# Reading a nanobody interface on archaeal MCM

The target is a 90-residue sequence from archaeal minichromosome maintenance protein (MCM), the helicase that unwinds DNA for replication. The site is a helix bearing both hydrophobic and polar side chains, together with nearby loops.

Target sequence: MDDFDFDKLMEIQRMTASRIRQESEVDNKIKILDILNDLTTRPGKKIQVEAVILEGAAQGLAESEVLATLDALTSDGMLIKPDIGYVQLS

Starting nanobody: EVQLVESGGGLVQPGGSLTLSCAASGSISSFIIVAWYRQAPGKKRELVAGILRGWNTFYMDSVKGRFTISRDNAKNSVYLQMNSLRAEDTAVYYCAARDYHDSFQQYWGQGTLVTVSS

Folding the sequences together gives this model.
């Protein structure tokens, strides 16, 4: 019983170490996109990064996680940075 | 329990088009963030496009202008129209969705294969 559980956990860990990081990062992407969707009350509205940090904290995201996720979304092309301290759904 | 079923994948020549469908089995009657991911062999899975509650859609840069996501709430389904397909679009495409009451869980489909090859 224990050897089977250990072997299965090790295989899952090897196969999913990259997937766990991806799925956590992707989940954060979806959380941040949802926050931005709520804050974007009109098309083309610029959103203050500080507002995203505040809403992220209310949903349990650390500031560093919010900032990293905003950078990843911008790199993917899903956000733009129209001014310093702002993001916008593209 | 929500289950997602993707369909519409297949083999297509470069420049061709496919429409992917993601149908939810089970009752999701409120807002759902629904997104398409894809994973090519040897690469990490990437977020391709999605539709949020209301009017917002989002796309990765490499598919903008070629892919269009849409939602049919009456059929509890989301569609990804893929035009001007290229070899680099070859991947298994996955639909994922979040329940409006469970912000910590995403539901995933089994995937549908898209192969773009001449």
């Amino acid at each position: 019983m224990d050897d089977f559980d250990f072997d299965k956990l090790m295989e899952i860990q090897r196969m999913t170490a990259s997937r766990i990081r991806q799925e956590s990062e992707v989940d954060n992407k979806i959380k941040i996109l949802d926050i931005l969707n709520d804050l974007t009350t009109r098309p083309g509205k610029k959103i203050q990064v500080e507002a995203v940090i505040l809403e992220g904290a209310a949903q349990g995201l650390a500031e560093s996680e919010v900032l990293a996720t905003l950078d990843a979304l911008t790199s993917d092309g899903m956000l733009i940075k129209p001014d310093i301290g702002y993001v916008q759904l593209s | 329990e929500v289950q997602l079923v993707e369909s519409g994948g297949g083999l297509v020549q470069p420049g061709g088009s496919l429409t992917l469908s993601c149908a939810a089995s089970g009752s999701i009657s409120s807002f759902i963030i629904v997104a398409w991911y894809r994973q090519a062999p040897g690469k990490k899975r990437e977020l391709v496009a999605g539709i949020l509650r209301g009017w917002n859609t989002f796309y990765m840069d490499s598919v903008k202008g070629r892919f269009t996501i849409s939602r049919d709430n009456a059929k509890n389904s989301v569609y990804l129209q893929m035009n001007s397909l290229r070899a680099e679009d070859t991947a298994v495409y996955y639909c994922a969705a979040r329940d409006y009451h469970d912000s910590f869980q995403q539901y995933w489909g089994q995937g549908t294969l898209v192969t773009v090859s001449s």

All structures and binding outcomes here are computed predictions, not laboratory measurements. Numbering runs sequentially along each chain rather than following an antibody scheme. Each step makes one substitution in the parent sequence, meaning the best binder so far, and is judged against it.

## 1. Arg53→Thr

Arg53, in the binder's CDR2 loop, makes a backbone hydrogen bond to target Asn37. What happens to affinity with threonine here?

Result: Predicted affinity falls sharply.

No reliable pose emerges. Threonine has the same backbone groups, so the arginine side chain probably matters too.

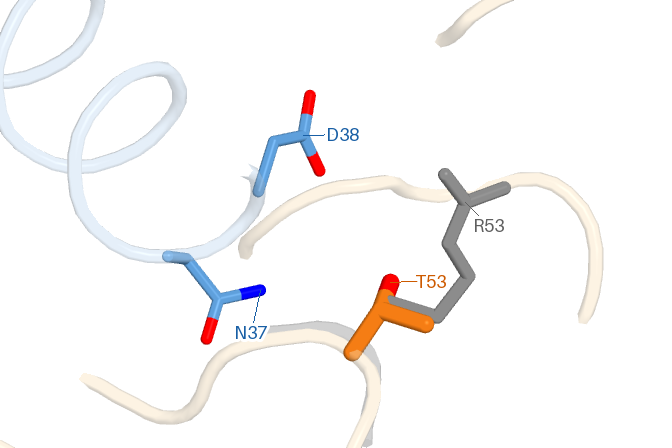
Arg53→Thr, with the old side chain in gray, the new one in orange, and target Asn37 and Asp38 in blue. The close-ups each come from a single predicted structure, whose polar contacts are dashed; a bond that most other predictions lack is treated as absent in the text.

## 2. Trp55→Met

Trp55 in CDR2 rests against target Thr40, Arg42 and Pro43. With methionine, does the binder hold on more or less tightly?

Result: More tightly, the prediction suggests. This becomes the parent sequence.

Met55 makes no lasting contact, but the pose shifts. Binder Arg98 gains a salt bridge to target Asp34, and binder Gln106 a backbone-to-backbone hydrogen bond with target Ser24. Removing the bulky ring may free the nanobody to settle where CDR3 can engage.

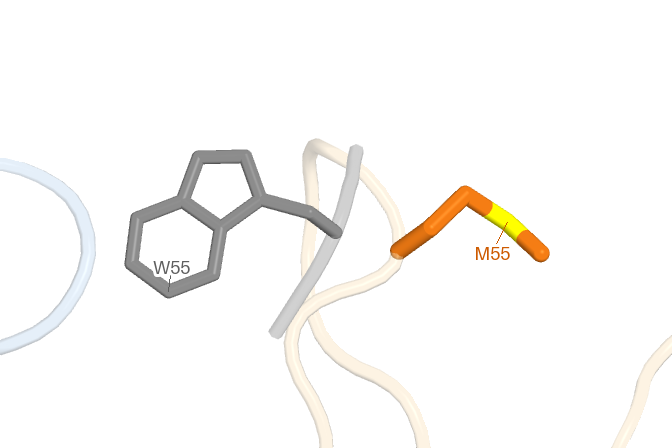
Trp55→Met, with the old binder laid onto the new pose and no target residue near enough to draw.

## 3. Gln106→Leu

Besides its bond to target Ser24, Gln106 in CDR3 leans on target Val26. Does a leucine variant at least match the parent sequence?

Result: No, its predicted binding falls far short.

The pose moves, Leu106 has no stable contact, and binder Ile33 loses touch with target Asp34. This loop edge may need a polar neighbor.

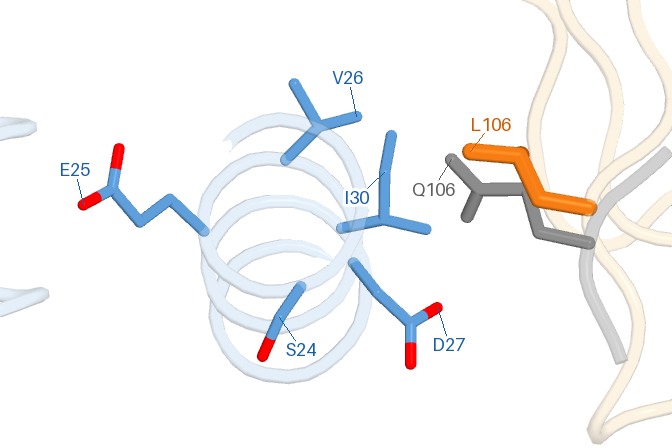
Gln106→Leu beside target Ser24, Val26 and Asp27.

## 4. Leu52→Asn

Leu52 in CDR2 sits against Leu33 and Asn37 on the target helix. Does binding drop with asparagine?

Result: Yes, modelled binding drops steeply.

The variant finds no convincing pose. Asparagine is close to leucine in size but polar, which suggests that hydrophobic contact with target Leu33 matters.

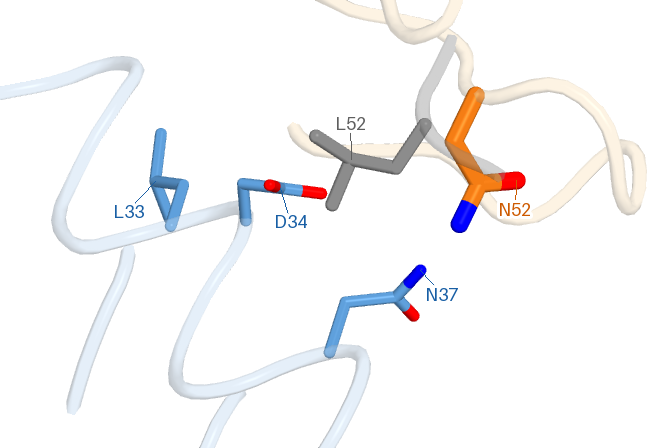
Leu52→Asn, laid onto the earlier pose, with target Leu33, Asp34 and Asn37.

## 5. Arg53→His

In the current parent sequence, binder Arg53 forms salt bridges with target Asp34 and Asp38 while keeping its bond to Asn37. Is histidine bad news for binding?

Result: Yes, predicted binding suffers badly.

His53 only grazes target Asn37, and the pose shifts, costing contacts with target Ser24, Val26 and Gly77. Like threonine, histidine probably lacks the reach and charge to engage the two aspartates.

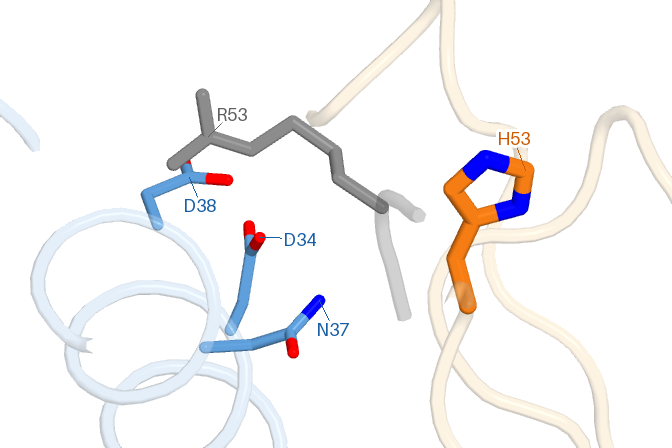
Arg53→His with target Asp34, Asn37 and Asp38.

## 6. Phe104→Asn

Phe104 in CDR3 just brushes target Ser24, Glu25 and Val26. Might asparagine make this a weaker binder?

Result: Not weaker; it is predicted to be stronger, and the substitution is kept.

Asn104 touches the same residues just as lightly. Binder Tyr37 gains contact with target Ile30, while binder Ile33 and Asp61 lose their packing against target Asp34 and Gly77, respectively. These contacts do not clearly explain the gain.

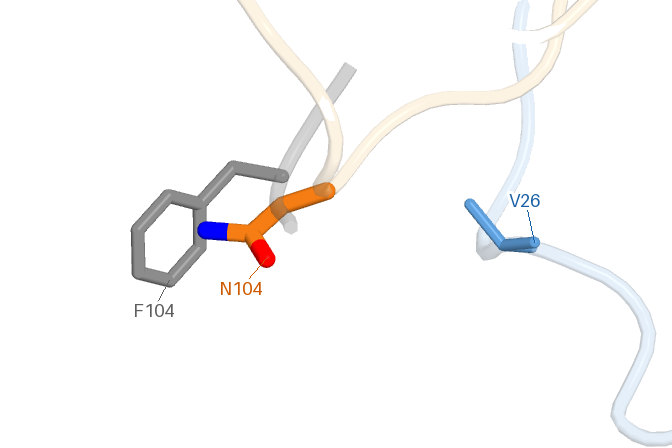
Phe104→Asn near target Val26.

## 7. Leu52→Phe

Binder Leu52 still lies against target Leu33 and Asn37. What does phenylalanine do to affinity?

Result: Computed affinity falls.

Phe52 keeps both contacts, but its neighbor Arg53 loses both salt bridges and its backbone hydrogen bond. The larger ring seems to fit only at that neighbor's expense.

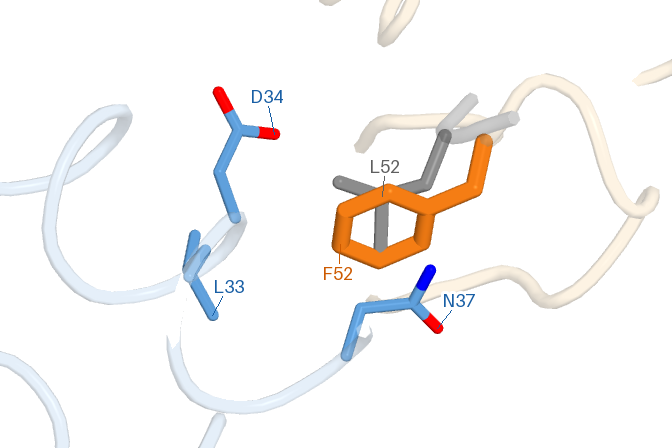
Leu52→Phe with target Leu33, Asp34 and Asn37.

## 8. Tyr107→Ala

Tyr107 in CDR3 presses against target Glu23. Is binding tighter or looser with alanine?

Result: Looser, according to the prediction.

Ala107 has no consistent contact, although binder Asn104 gains a backbone hydrogen bond with target Val26. That bond apparently cannot make up for the lost ring.

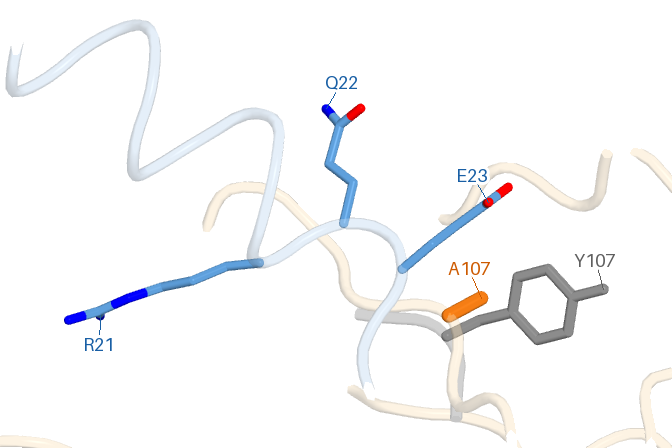
Tyr107→Ala with target Arg21, Gln22 and Glu23.

## 9. Phe58→Met

Phe58 in CDR2 covers target Leu33 and Met78. Does a methionine variant clear the bar set by the parent sequence?

Result: No, its expected binding is far weaker.

No dependable pose results. Methionine is also hydrophobic, so this patch may need the broad, rigid face of a ring.

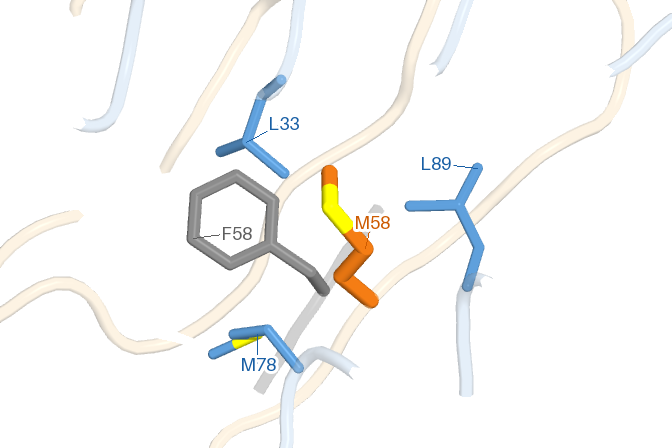
Phe58→Met with target Leu33, Met78 and Leu89.

## 10. Gln106→Leu

With Asn104 in place, binder Gln106 contacts target Ser24 and Val26 and also hydrogen-bonds to the backbone of target Asp27. Does binding drop with leucine in this setting?

Result: Yes, predicted binding drops heavily.

Leu106 merely skims target Val26. The pose shifts, separating binder Tyr37 from target Asp27 and breaking the bond from binder Arg98 to target Gln59. A likely cause is that leucine's side chain cannot form hydrogen bonds.

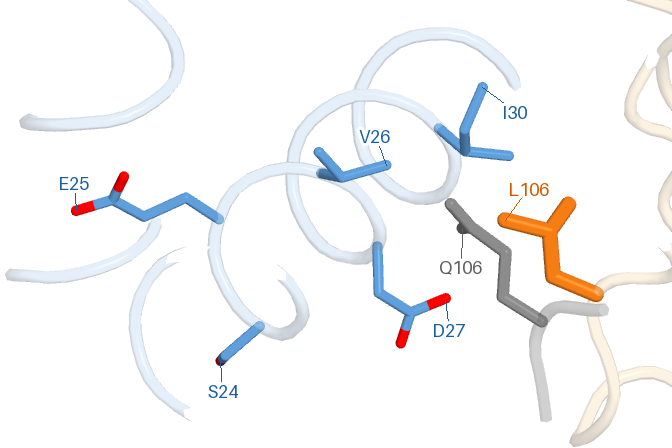
Gln106→Leu with target Ser24, Val26, Asp27 and Ile30.

## 11. Leu52→Thr

Binder Leu52 meets target Leu33 and Asn37. Does threonine spell trouble for binding?

Result: Yes, modelled binding suffers greatly.

The binder cannot be placed with confidence. Shorter and more polar, threonine probably covers the helix poorly.

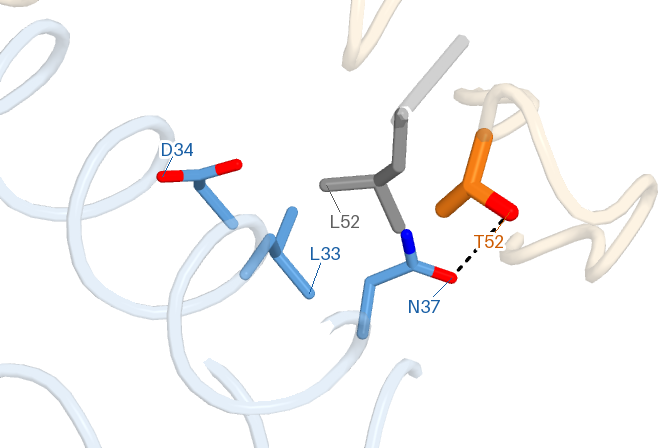
Leu52→Thr beside target Leu33, Asp34 and Asn37.

## 12. Leu52→Tyr

Tyrosine now replaces binder Leu52, the partner of target Leu33 and Asn37. Would that make a weaker binder?

Result: Yes, a far weaker one is predicted.

There is no trustworthy pose. Tyrosine may compound phenylalanine's bulk by bringing a hydroxyl into a snug space.

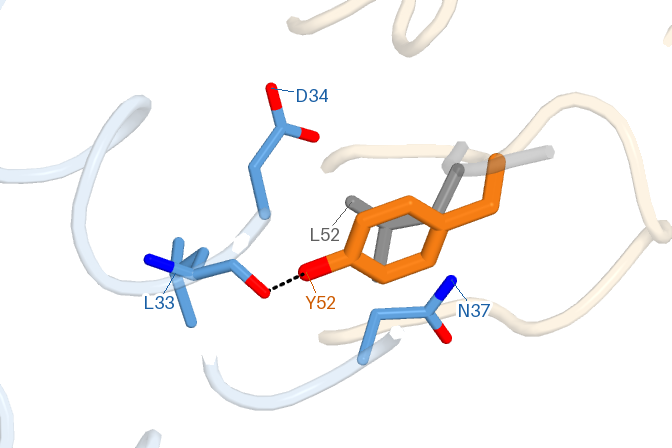
Leu52→Tyr near target Leu33, Asp34 and Asn37.

## 13. Arg98→Trp

Arg98 in CDR3 has three target partners: it touches Val26, forms a salt bridge with Asp34 and hydrogen-bonds to Gln59. It also reaches target Ile30. How does affinity respond to tryptophan?

Result: Predicted affinity plunges.

No clear pose forms. Tryptophan cannot supply the salt bridge, and its rigid ring may crowd the site.

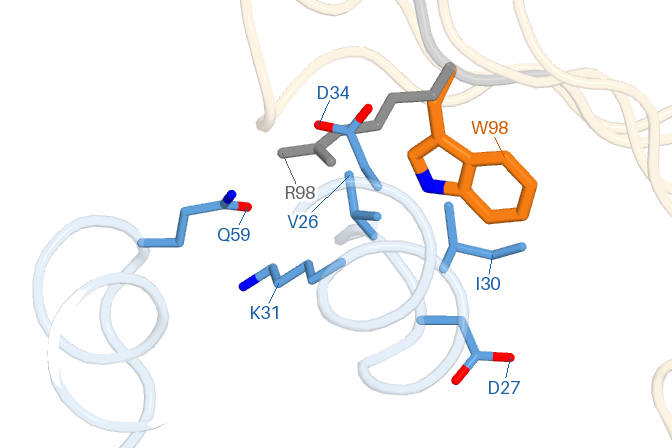
Arg98→Trp, laid onto the earlier pose, with target Val26, Ile30, Asp34 and Gln59.

## 14. Gln106→Thr

Binder Gln106 holds the target loop at Ser24, Val26 and Asp27. Does threonine grip more or less firmly?

Result: Far less firmly, by prediction.

The pose becomes uncertain. Since both leucine and threonine fare poorly, the position seems to need glutamine's combination of length and hydrogen bonding.

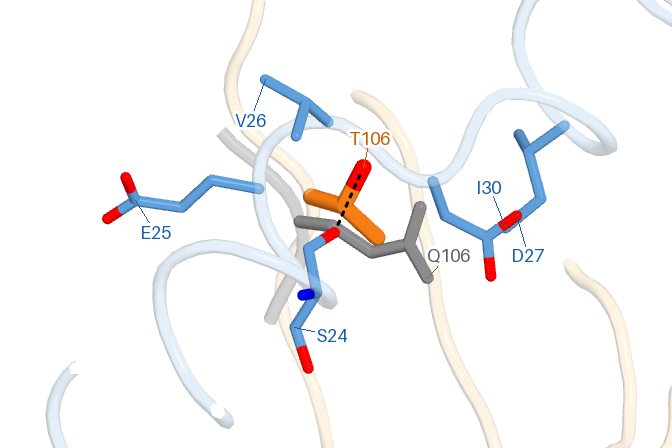
Gln106→Thr with target Ser24, Val26 and Asp27.

## 15. Ile33→Glu

Ile33 in CDR1 nestles against target Ile30. Is a glutamate variant at least as good as the parent sequence?

Result: No, computed binding falls well below it.

No credible pose appears. Glutamate would put a negative charge near the target's hydrophobic Ile30 and acidic Asp34, probably suiting neither.

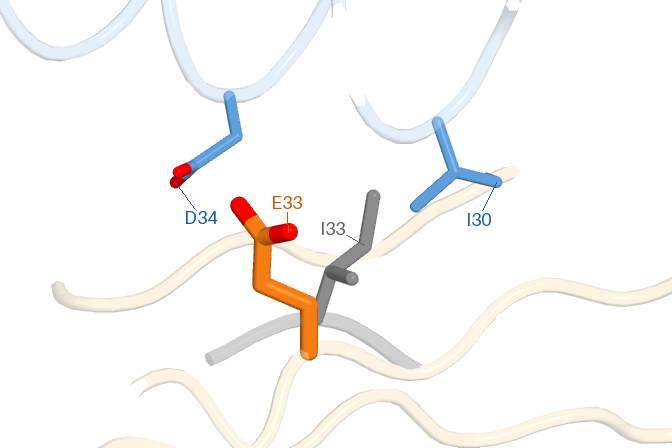
Ile33→Glu, laid onto the earlier pose, with target Ile30 and Asp34.

## 16. Arg98→Ser

Binder Arg98 spans target Val26, Ile30, Asp34 and Gln59. Does binding decline with serine?

Result: Yes, predicted binding declines sharply.

The variant has no well-defined pose. With both a large and a small replacement doing badly, the loss of arginine's charge and reach is a likelier explanation than crowding alone.

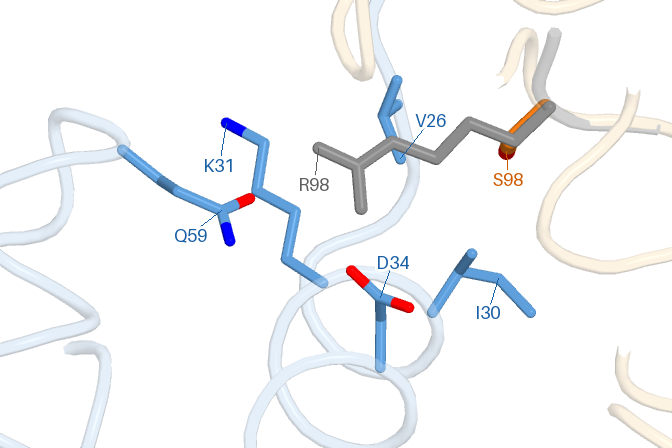
Arg98→Ser, laid onto the earlier pose, with target Val26, Ile30, Asp34 and Gln59.

## 17. Gln105→Lys

Gln105 in CDR3 makes only glancing contact with target Glu23, Ser24 and Val26. Is lysine bad news for binding?

Result: No, good news: predicted binding rises, and the substitution is kept.

Lys105 lies against target Glu23 and forms a salt bridge with it. Matching that negative charge likely turns a nearly idle position into a useful one.

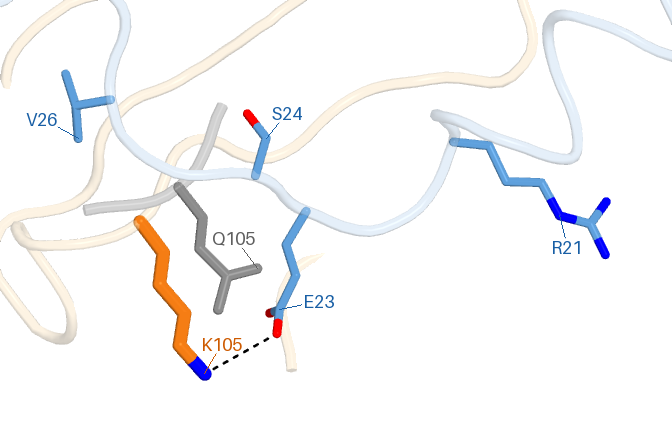
Gln105→Lys with target Arg21, Glu23, Ser24 and Val26.

## What this target wants from a binder

The best design carries Trp55→Met + Phe104→Asn + Gln105→Lys. It is predicted to bind far better than the start, with a confidently modelled interface.

Final sequence: EVQLVESGGGLVQPGGSLTLSCAASGSISSFIIVAWYRQAPGKKRELVAGILRGMNTFYMDSVKGRFTISRDNAKNSVYLQMNSLRAEDTAVYYCAARDYHDSNKQYWGQGTLVTVSS

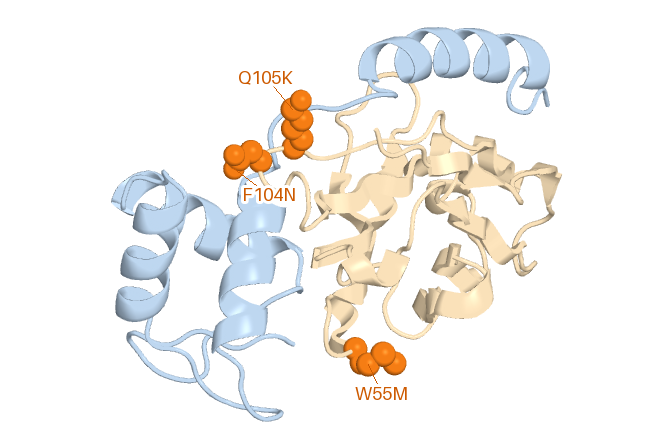
The final complex, with the target in pale blue, the binder in pale orange and the side chains that differ from the start as orange spheres.

The predictions favor long, positively charged side chains facing the target's acids: binder Arg53 at Asp34 and Asp38, binder Arg98 at Asp34, and binder Lys105 at Glu23. Over the hydrophobic surface of target Ile30, Leu33 and Met78, they favor closely fitted nonpolar residues: the binder's Ile33, Leu52 and aromatic Phe58. Along the target loop from Glu23 to Asp27, they favor the amide of binder Gln106 and the ring of binder Tyr107. Framework residues Tyr37, Leu47, Asp61, Lys64 and Trp108 also contact the target, though no step tests them.

On the binder, the predictions argue against removing either arginine, placing an acid at position 33, using polar or aromatic residues at 52, replacing Gln106, or losing the ring at 58 or 107. Rings are not favored everywhere, however: methionine at 55 and asparagine at 104 are predicted to do better than the aromatics they replace, despite making little contact themselves.